Engineer: The target is UPF0262 protein GC208_03205, from Alphaproteobacteria. Its site is a mostly helical surface with both hydrophobic and charged side chains.

Target sequence: MSETHCIASIELAGFNAAGEGQADHERRVAVSDLLDSNYFAPEDAPEGPYDVRMAIEDGRLIIDVRNLDGESLKAHVFSMGPFRGVYKDYFMICDSYHEAVRDASLAQIEAIDMGRRGVHNEGSELLRERLKGKIDVDFETARRLFTLIGALHRRAVA

Starting design, a 90-residue minibinder: SALERRRAEARRLMPELKRELEEILERIRRAGARGDHEAVRALEEELTRTAKALLEAAFEVGPSAVDPAQDFINEITRQVEEVVEELNRQ

Predicted complex (target, then binder):
């Protein structure tokens, strides 16, 4: 893992920093997993590590890359349009997964889980492709970012 | 709040349910070693209920708990399948 091409901290806009229960704990756990190991290399920016802020505003994903002093180095803006289908599919298959736990065999549940992870991998590949030329990330970093962007997207459409 | 209490309880339950799944697996291994087809089938039903309880707890905790819970269940299930395959060869 490169010490200069990595995210040192990440914040998701709209999530309560006060730590009021398990939802905030779950976000912190997901963030902790990302920060434990990631590759994140913005093009045409000073070397990291970076403080990253992510938000969705008016159907646009904003990735604000900052140095450790809190100064914005570069903000990237991406349309959420290309992601809407894969997130819709992902949330739907996640719902199917939850229903299967009530109604299906372990073999059927495993099969739905495989499909769920397949859709997640598809979305992660899409994210990595959309970042290409702007921010170079490895696949595992893209997977974790896809999950975190999903949390932002779910809040925005709720 | 009621939501916070449910999530805290679910987080406490997950290690207990994992231990129960491991115990059921060992009981399946012992039943399989003695050729007890009926005990294996009954224990598989108990395993299924316990695995589903673990997934329900993971859903209450949140998305970051779900994949590890499913991975754990898949590994337990793989080991059960080995026992059943060996039993059926006899």
């Amino acid at each position: 893992m490169s010490e200069t091409h990595c995210i040192a901290s990440i914040e998701l806009a709209g999530f309560n920093a006060a730590g009021e229960g398990q939802a905030d704990h779950e976000r912190r756990v997901a963030v902790s997993d990302l920060l434990d190991s990631n590759y994140f290399a913005p093009e045409d920016a000073p070397e990291g590590p970076y403080d990253v802020r992510m938000a969705i505003e008016d159907g646009r994903l904003i990735i604000d890359v900052r140095n450790l002093d809190g100064e914005s180095l570069k903000a990237h803006v991406f349309s959420m349009g290309p992601f809407r289908g894969v997130y819709k599919d992902y949330f739907m298959i996640c719902d199917s997964y939850h229903e299967a736990v009530r109604d299906a065999s372990l073999a059927q549940i495993e099969a739905i889980d495989m499909g769920r992870r397949g859709v997640h991998n598809e979305g992660s590949e899409l994210l990595r492709e959309r970042l290409k030329g702007k921010i170079d990330v490895d696949f595992e970093t893209a997977r974790r970012l896809f999950t975190l962007i999903g949390a932002l997207h779910r809040r925005a459409v709720a | 709040s009621a939501l916070e209490r449910r999530r805290a309880e679910a987080r406490r339950l997950m290690p207990e349910l994992k231990r129960e799944l491991e115990e059921i697996l060992e009981r399946i291994r012992r039943a399989g070693a003695r050729g007890d087809h009926e005990a294996v089938r009954a224990l598989e039903e108990e395993l299924t209920r316990t695995a589903k309880a673990l997934l329900e707890a993971a859903f209450e905790v949140g998305p970051s708990a779900v994949d590890p819970a499913q991975d754990f269940i898949n590994e337990i299930t793989r080991q059960v399948e080995e026992v059943v395959e060996e039993l059926n060869r006899q």

How do they fit together?

Analyst: All structures and outcomes here are computed predictions, with nothing measured in a lab. Binder helix 2 lies against target Tyr97, His98, Val101, Leu106 and Ile109. Helix 3 also meets Tyr97 and forms salt bridges to target Arg116 and Arg117, while helix 1 touches target Gly21, Gln22 and His25.

Engineer: Each trial changes the binder and is compared with the running best, initially the starting design. What comes of p.Phe59Asp in helix 2 with p.Ser64Arg in helix 3?

Analyst: The pair ranks far lower. Binder Phe59 originally rests on target Tyr97, His98 and Val101, while Ser64 grazes target Glu26 and Val29. The variant cannot be placed reliably. Replacing an aromatic ring with a carboxylate plausibly spoils the packing, but the bulky arginine may contribute.

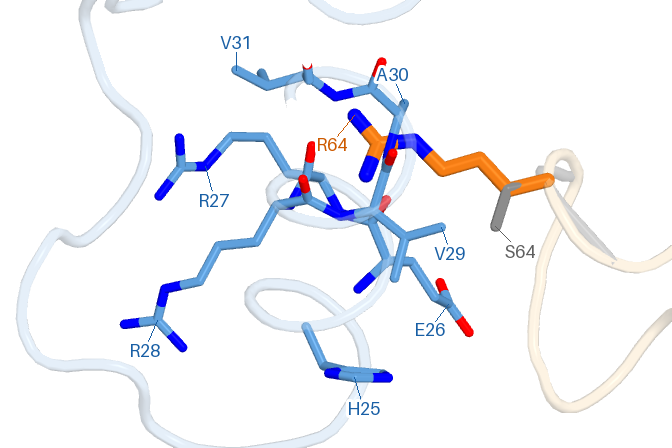
The p.Ser64Arg variant is laid onto the earlier pose near target Glu26 and Val29, with the old side chain gray, the new one orange and target residues blue. Each close-up shows one of several predicted models, with close polar atoms joined by dashes; the description keeps to bonds found in a majority of the models.

Engineer: What about p.Phe59Met alone?

Analyst: It ranks about the same and is not kept. Methionine holds on to target His98 and Val101 but misses Tyr97, and binder Glu56 loses Val101. Another sizeable hydrophobic side chain apparently serves here, even without a ring.

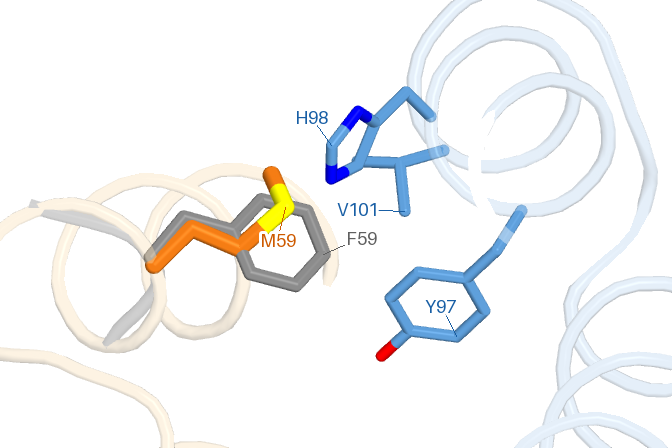
The substitution p.Phe59Met is shown with target Tyr97, His98 and Val101.

Engineer: And p.Arg11His in helix 1 with p.Phe59Glu?

Analyst: That design ranks far lower. Binder Arg11 touches target His25, whereas His11 hydrogen-bonds to it and also reaches Arg28 and Val29. Binder Glu59, however, keeps only target His98, and Lys52 and Glu56 both lose target Val101. A charge at 59 is again the likelier culprit, since it is costly to shield from water, though neither substitution is isolated.

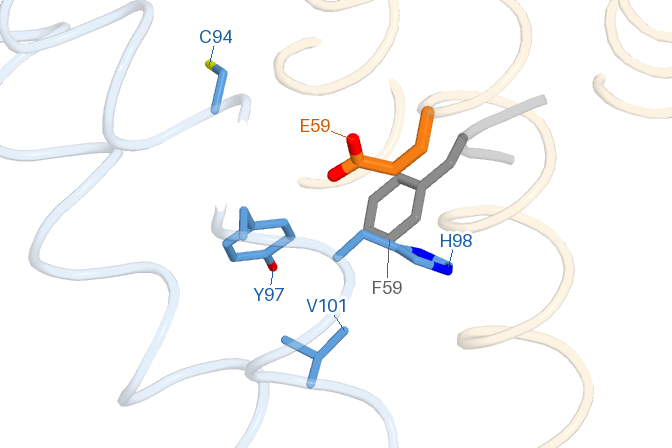
Target Cys94, Tyr97, His98 and Val101 appear around p.Phe59Glu.

Engineer: How does p.Arg11Tyr fare?

Analyst: The ranking hardly moves, so the starting design stays. Arginine's contact with target His25 disappears and tyrosine finds no lasting partner, suggesting that this contact contributes little.

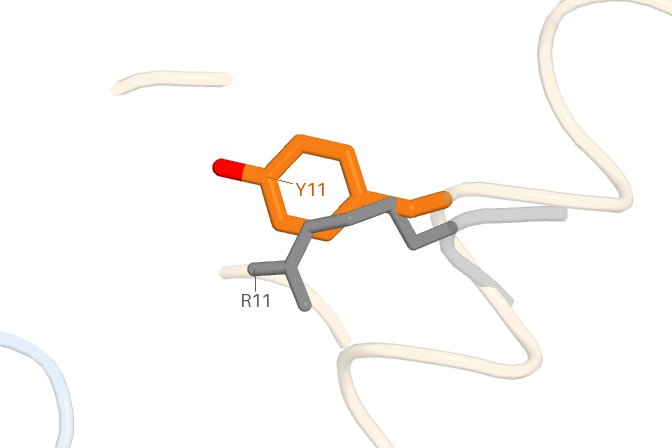
The substitution p.Arg11Tyr has no target residue close enough to draw.

Engineer: And removing that side chain with p.Arg11Gly?

Analyst: It also ranks about level and is set aside. Glycine has no stable target contact, while binder Leu3, Glu60 and Ile73 pick up target Arg28, His25 and Leu106, respectively. The side chain at 11 looks dispensable.

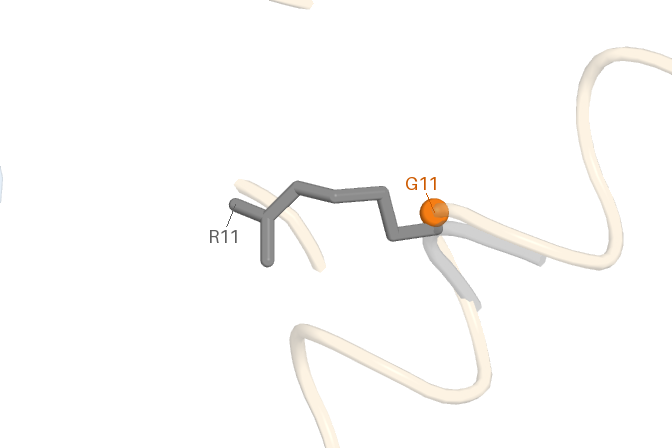
The site of p.Arg11Gly is shown without nearby target residues.

Engineer: What happens with p.Lys52Glu and p.Glu60Asp, both in helix 2?

Analyst: Together they rank lower. Binder Lys52 lies across target Val101 and Ile109 and hydrogen-bonds to the Ala104 backbone; glutamate retains only Val101. Binder Asp60 gains a backbone hydrogen bond with target His25, where Glu60 has no regular partner. Losing lysine's long aliphatic stem and hydrogen-bond donor may outweigh that gain.

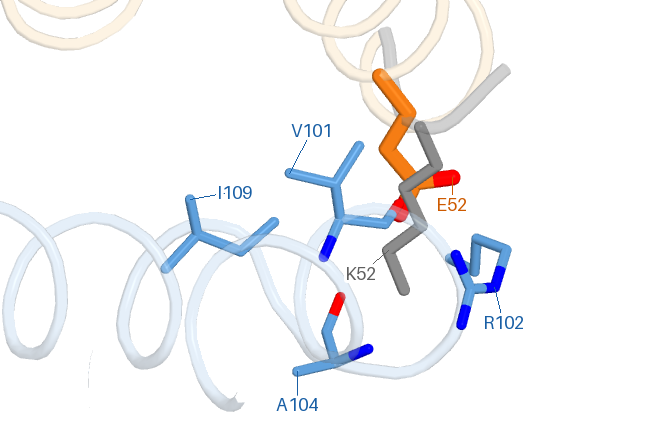
The substitution p.Lys52Glu appears beside target Val101, Ala104 and Ile109.

Engineer: What does p.Glu20Arg do in helix 1?

Analyst: It ranks higher and becomes the running best. Neither side chain makes lasting contact with the target, so the contacts do not explain why this charge reversal helps.

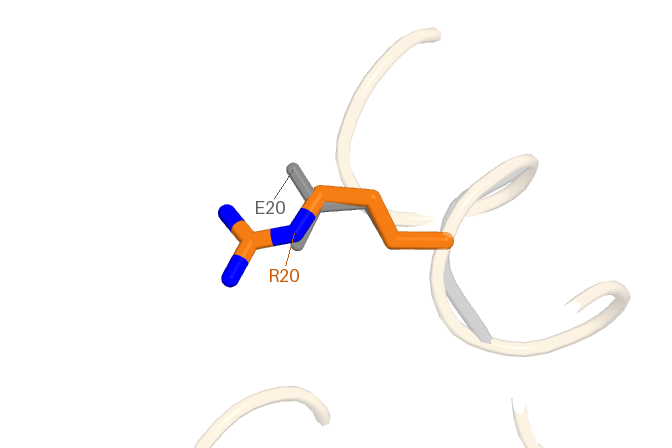
No target residue lies close enough to appear with p.Glu20Arg.

Engineer: With Arg20 in place, what about p.Glu56Gln in helix 2 and p.Pro68Arg in helix 3?

Analyst: This pair ranks higher, and both are carried forward. Binder Glu56 sits against target Val101, while Gln56 only brushes Val101 and Arg102. Position 68 engages the target in neither form. Nearby, binder Ser64 gains a hydrogen bond to target Arg144, and binder Asp67 trades a salt bridge with target Arg117 for one with Arg143. Removing a proline might let helix 3 settle differently, but the credit cannot be divided.

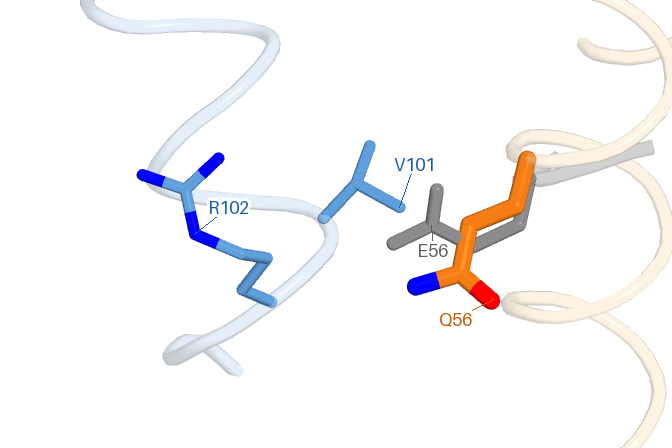
Target Val101 and Arg102 are drawn beside p.Glu56Gln.

Engineer: How about p.Leu3Lys in helix 1 with p.Ala51Asp in helix 2?

Analyst: They rank far lower. Binder Leu3 touches target Gln22 and His25, contacts that lysine gives up. Binder Ala51 fits against target Leu106, which aspartate scarcely meets. The binder shifts, with its Lys52 leaving target Val101 and meeting Leu106. A carboxylate probably suits that leucine poorly, although losing Leu3 could matter too.

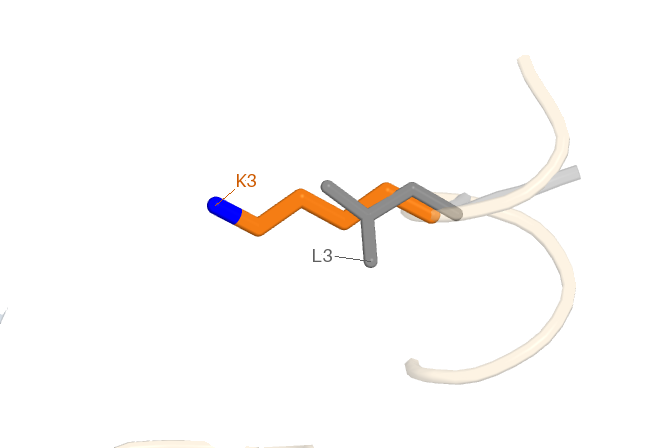
The substitution p.Leu3Lys is shown with no target residue in drawing range.

Engineer: And p.Pro63Glu in helix 3?

Analyst: Its rank is essentially unchanged, so proline stays. Binder Pro63 skims target Val29 and Thr147. Glutamate hydrogen-bonds to target Tyr90, His120 and Thr147 and forms a salt bridge with Arg144. Added polar contacts do not automatically improve a design, perhaps because they replace bonds to water.

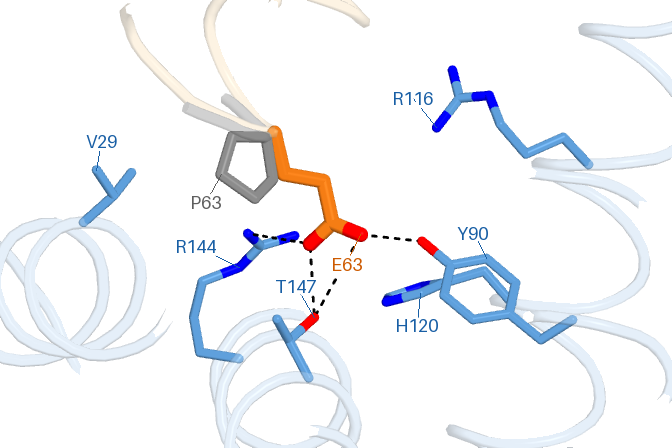
Target Tyr90, His120, Arg144 and Thr147 surround p.Pro63Glu.

Engineer: What follows from p.Glu60Arg in helix 2 with p.Gln70Leu in helix 3?

Analyst: The result ranks far lower. Binder Gln70 hydrogen-bonds to target Tyr97 and leans on Asp113, while Glu60 has no consistent partner. Leucine's side chain cannot make that bond, which may explain the drop. However, no dependable arrangement emerges for the variant, and the charge reversal at 60 could share the blame.

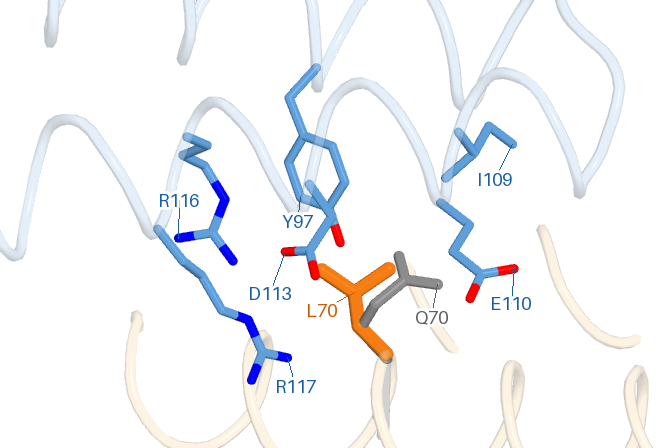
The p.Gln70Leu variant is laid onto the earlier pose beside target Tyr97 and Asp113.

Engineer: What about p.Arg7Glu in helix 1?

Analyst: It ranks about even with the running best and is not adopted. Binder Arg7 lies against target His25 and Val29; glutamate keeps only His25. A positive charge seems unnecessary here in this design.

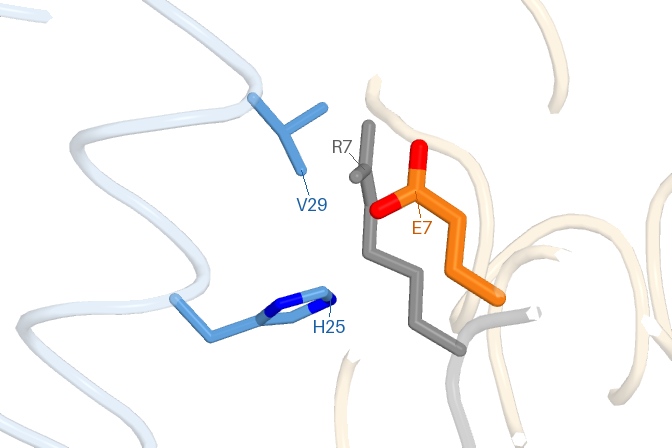
The substitution p.Arg7Glu is drawn with target His25 and Val29.

Engineer: And p.Lys52Trp with p.Phe59Gln?

Analyst: That combination ranks far lower. Tryptophan spreads beyond lysine's partners to target Tyr97, Ala100 and Ile112, and its backbone hydrogen bond goes to Ala100 instead of Ala104. Glutamine keeps target Tyr97 and His98 and bonds to Asp95 and the Cys94 backbone, but loses Val101. The binder moves, and helix 1 loses contacts with target His25 and Val29. The local gains may come at the expense of the overall fit.

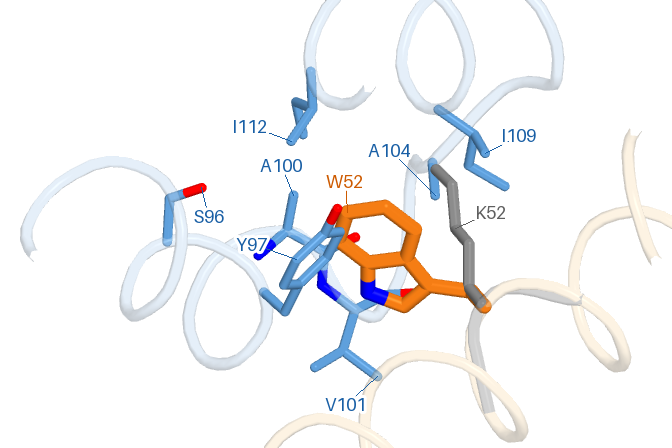
Target Tyr97, Ala100, Val101, Ala104, Ile109 and Ile112 frame p.Lys52Trp.

Engineer: How do p.Asp67Glu and p.Asp71Ser fare in helix 3?

Analyst: They rank far lower. Binder Asp67, though close to the like-charged target Asp113, forms salt bridges with Arg116 and Arg143, and binder Asp71 pairs with target Arg117. Glutamate keeps only the Arg143 bridge, and serine has no lasting contact. This arginine cluster appears to favor two well-placed carboxylates, though the effects of lengthening one and removing the other are not separated.

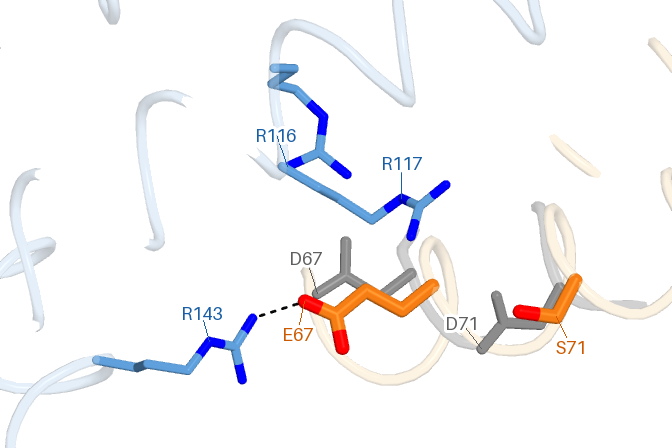
The substitutions p.Asp67Glu and p.Asp71Ser appear with target Arg116, Arg117 and Arg143.

Engineer: What does p.Ala51Ile do?

Analyst: It ranks lower. Isoleucine meets target Leu106 as alanine does, but binder Arg7, Lys52 and Ser64 lose contacts with target Val29, Ile109 and Arg144, respectively. The branched side chain may be too bulky for a close fit, even though it is hydrophobic.

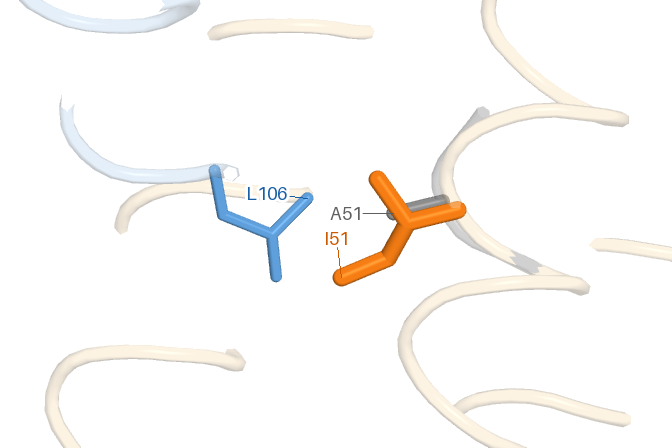
Target Leu106 is shown beside p.Ala51Ile.

Engineer: And p.Leu55Phe with p.Glu60Lys, both in helix 2?

Analyst: This variant ranks far lower. Beforehand, binder Leu55 rests on target Val101 and Glu60 has no steady partner; afterward, the binder's placement is uncertain. The ring might crowd the interface. Alternatively, a positive charge at 60 may be unfavorable, since both trials containing one fall sharply.

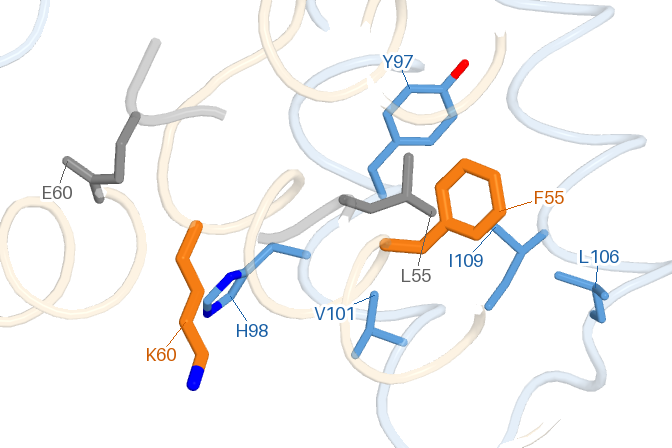
The substitutions p.Leu55Phe and p.Glu60Lys are drawn with target Tyr97, Val101, Leu106 and Ile109.

Engineer: What about p.Pro15Ala in helix 1 together with p.Pro63Glu?

Analyst: The pair ranks higher and becomes the running best. Position 15 has no regular target contact either way. Binder Glu63 replaces proline's glancing contacts with a salt bridge to target Arg144 and a hydrogen bond to Thr147. Binder Leu3 and Arg7 leave target His25, with Leu3 meeting target Arg28 and both Glu4 and Arg7 bonding to target Ser32. Since Glu63 alone leaves the rank level, Ala15 seems to matter, by itself or in combination, perhaps by reshaping helix 1.

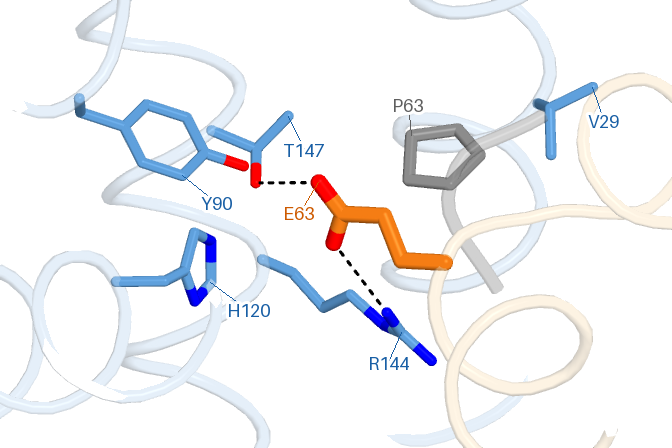
The substitution p.Pro63Glu appears among target Tyr90, His120, Arg144 and Thr147.

Engineer: From there, what comes of p.Gln56Met with p.Glu63Thr?

Analyst: The design ranks far lower, and neither is kept. Methionine touches target Val101, as glutamine does in the running best. Threonine loses the bonds to target Arg144 and Thr147 and only grazes Arg116 and Arg143. Losing glutamate's reach and charge is the more visible explanation, but methionine is not cleared.

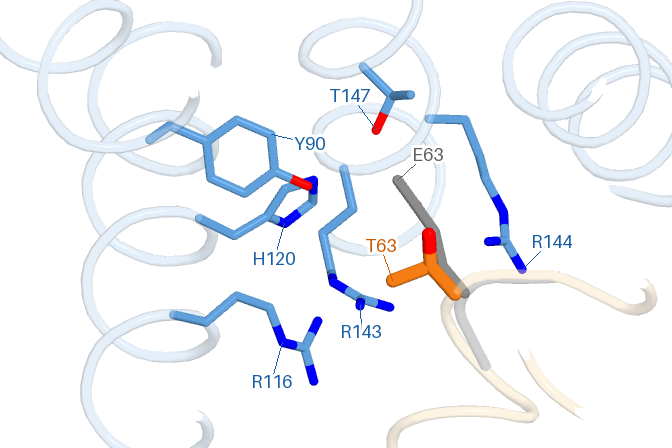
Target Arg116, Arg143, Arg144 and Thr147 are shown around p.Glu63Thr.

Engineer: Which design is best overall?

Analyst: The one carrying p.Pro15Ala, p.Glu20Arg, p.Glu56Gln, p.Pro63Glu and p.Pro68Arg. It ranks far higher than the start, and its interface is predicted with confidence.

Its sequence: SALERRRAEARRLMAELKRRLEEILERIRRAGARGDHEAVRALEEELTRTAKALLQAAFEVGESAVDRAQDFINEITRQVEEVVEELNRQ

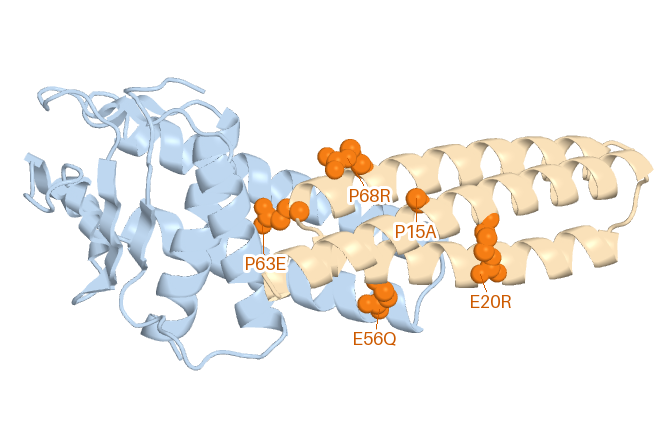
The final complex shows the target in pale blue and the binder in pale orange, with side chains that differ from the start as orange spheres.

Engineer: What does this target want from a binder?

Analyst: On helix 2, the predictions favor a close hydrophobic fit: small Ala51 against target Leu106, Leu55 against target Val101, and phenylalanine or methionine at 59 over target His98 and Val101. Binder Lys52 supplies both a nonpolar stem and a donor for the target Ala104 backbone.

On helix 3, they favor carboxylates at 63, 67 and 71 facing the target's arginines, and Gln70 bonding to target Tyr97. Helix 1 tolerates changes at 7 and 11 in the designs tried. Away from the interface, the favored design carries Ala15, Arg20 and Arg68.

The predictions argue against extra bulk at binder position 51. With less certainty, because these substitutions come in pairs, they also disfavor acids at 51, 52 or 59, glutamine at 59, aromatic rings at 52 or 55, positive charge at 60, and disturbing helix 3's salt bridges or its hydrogen bond to target Tyr97.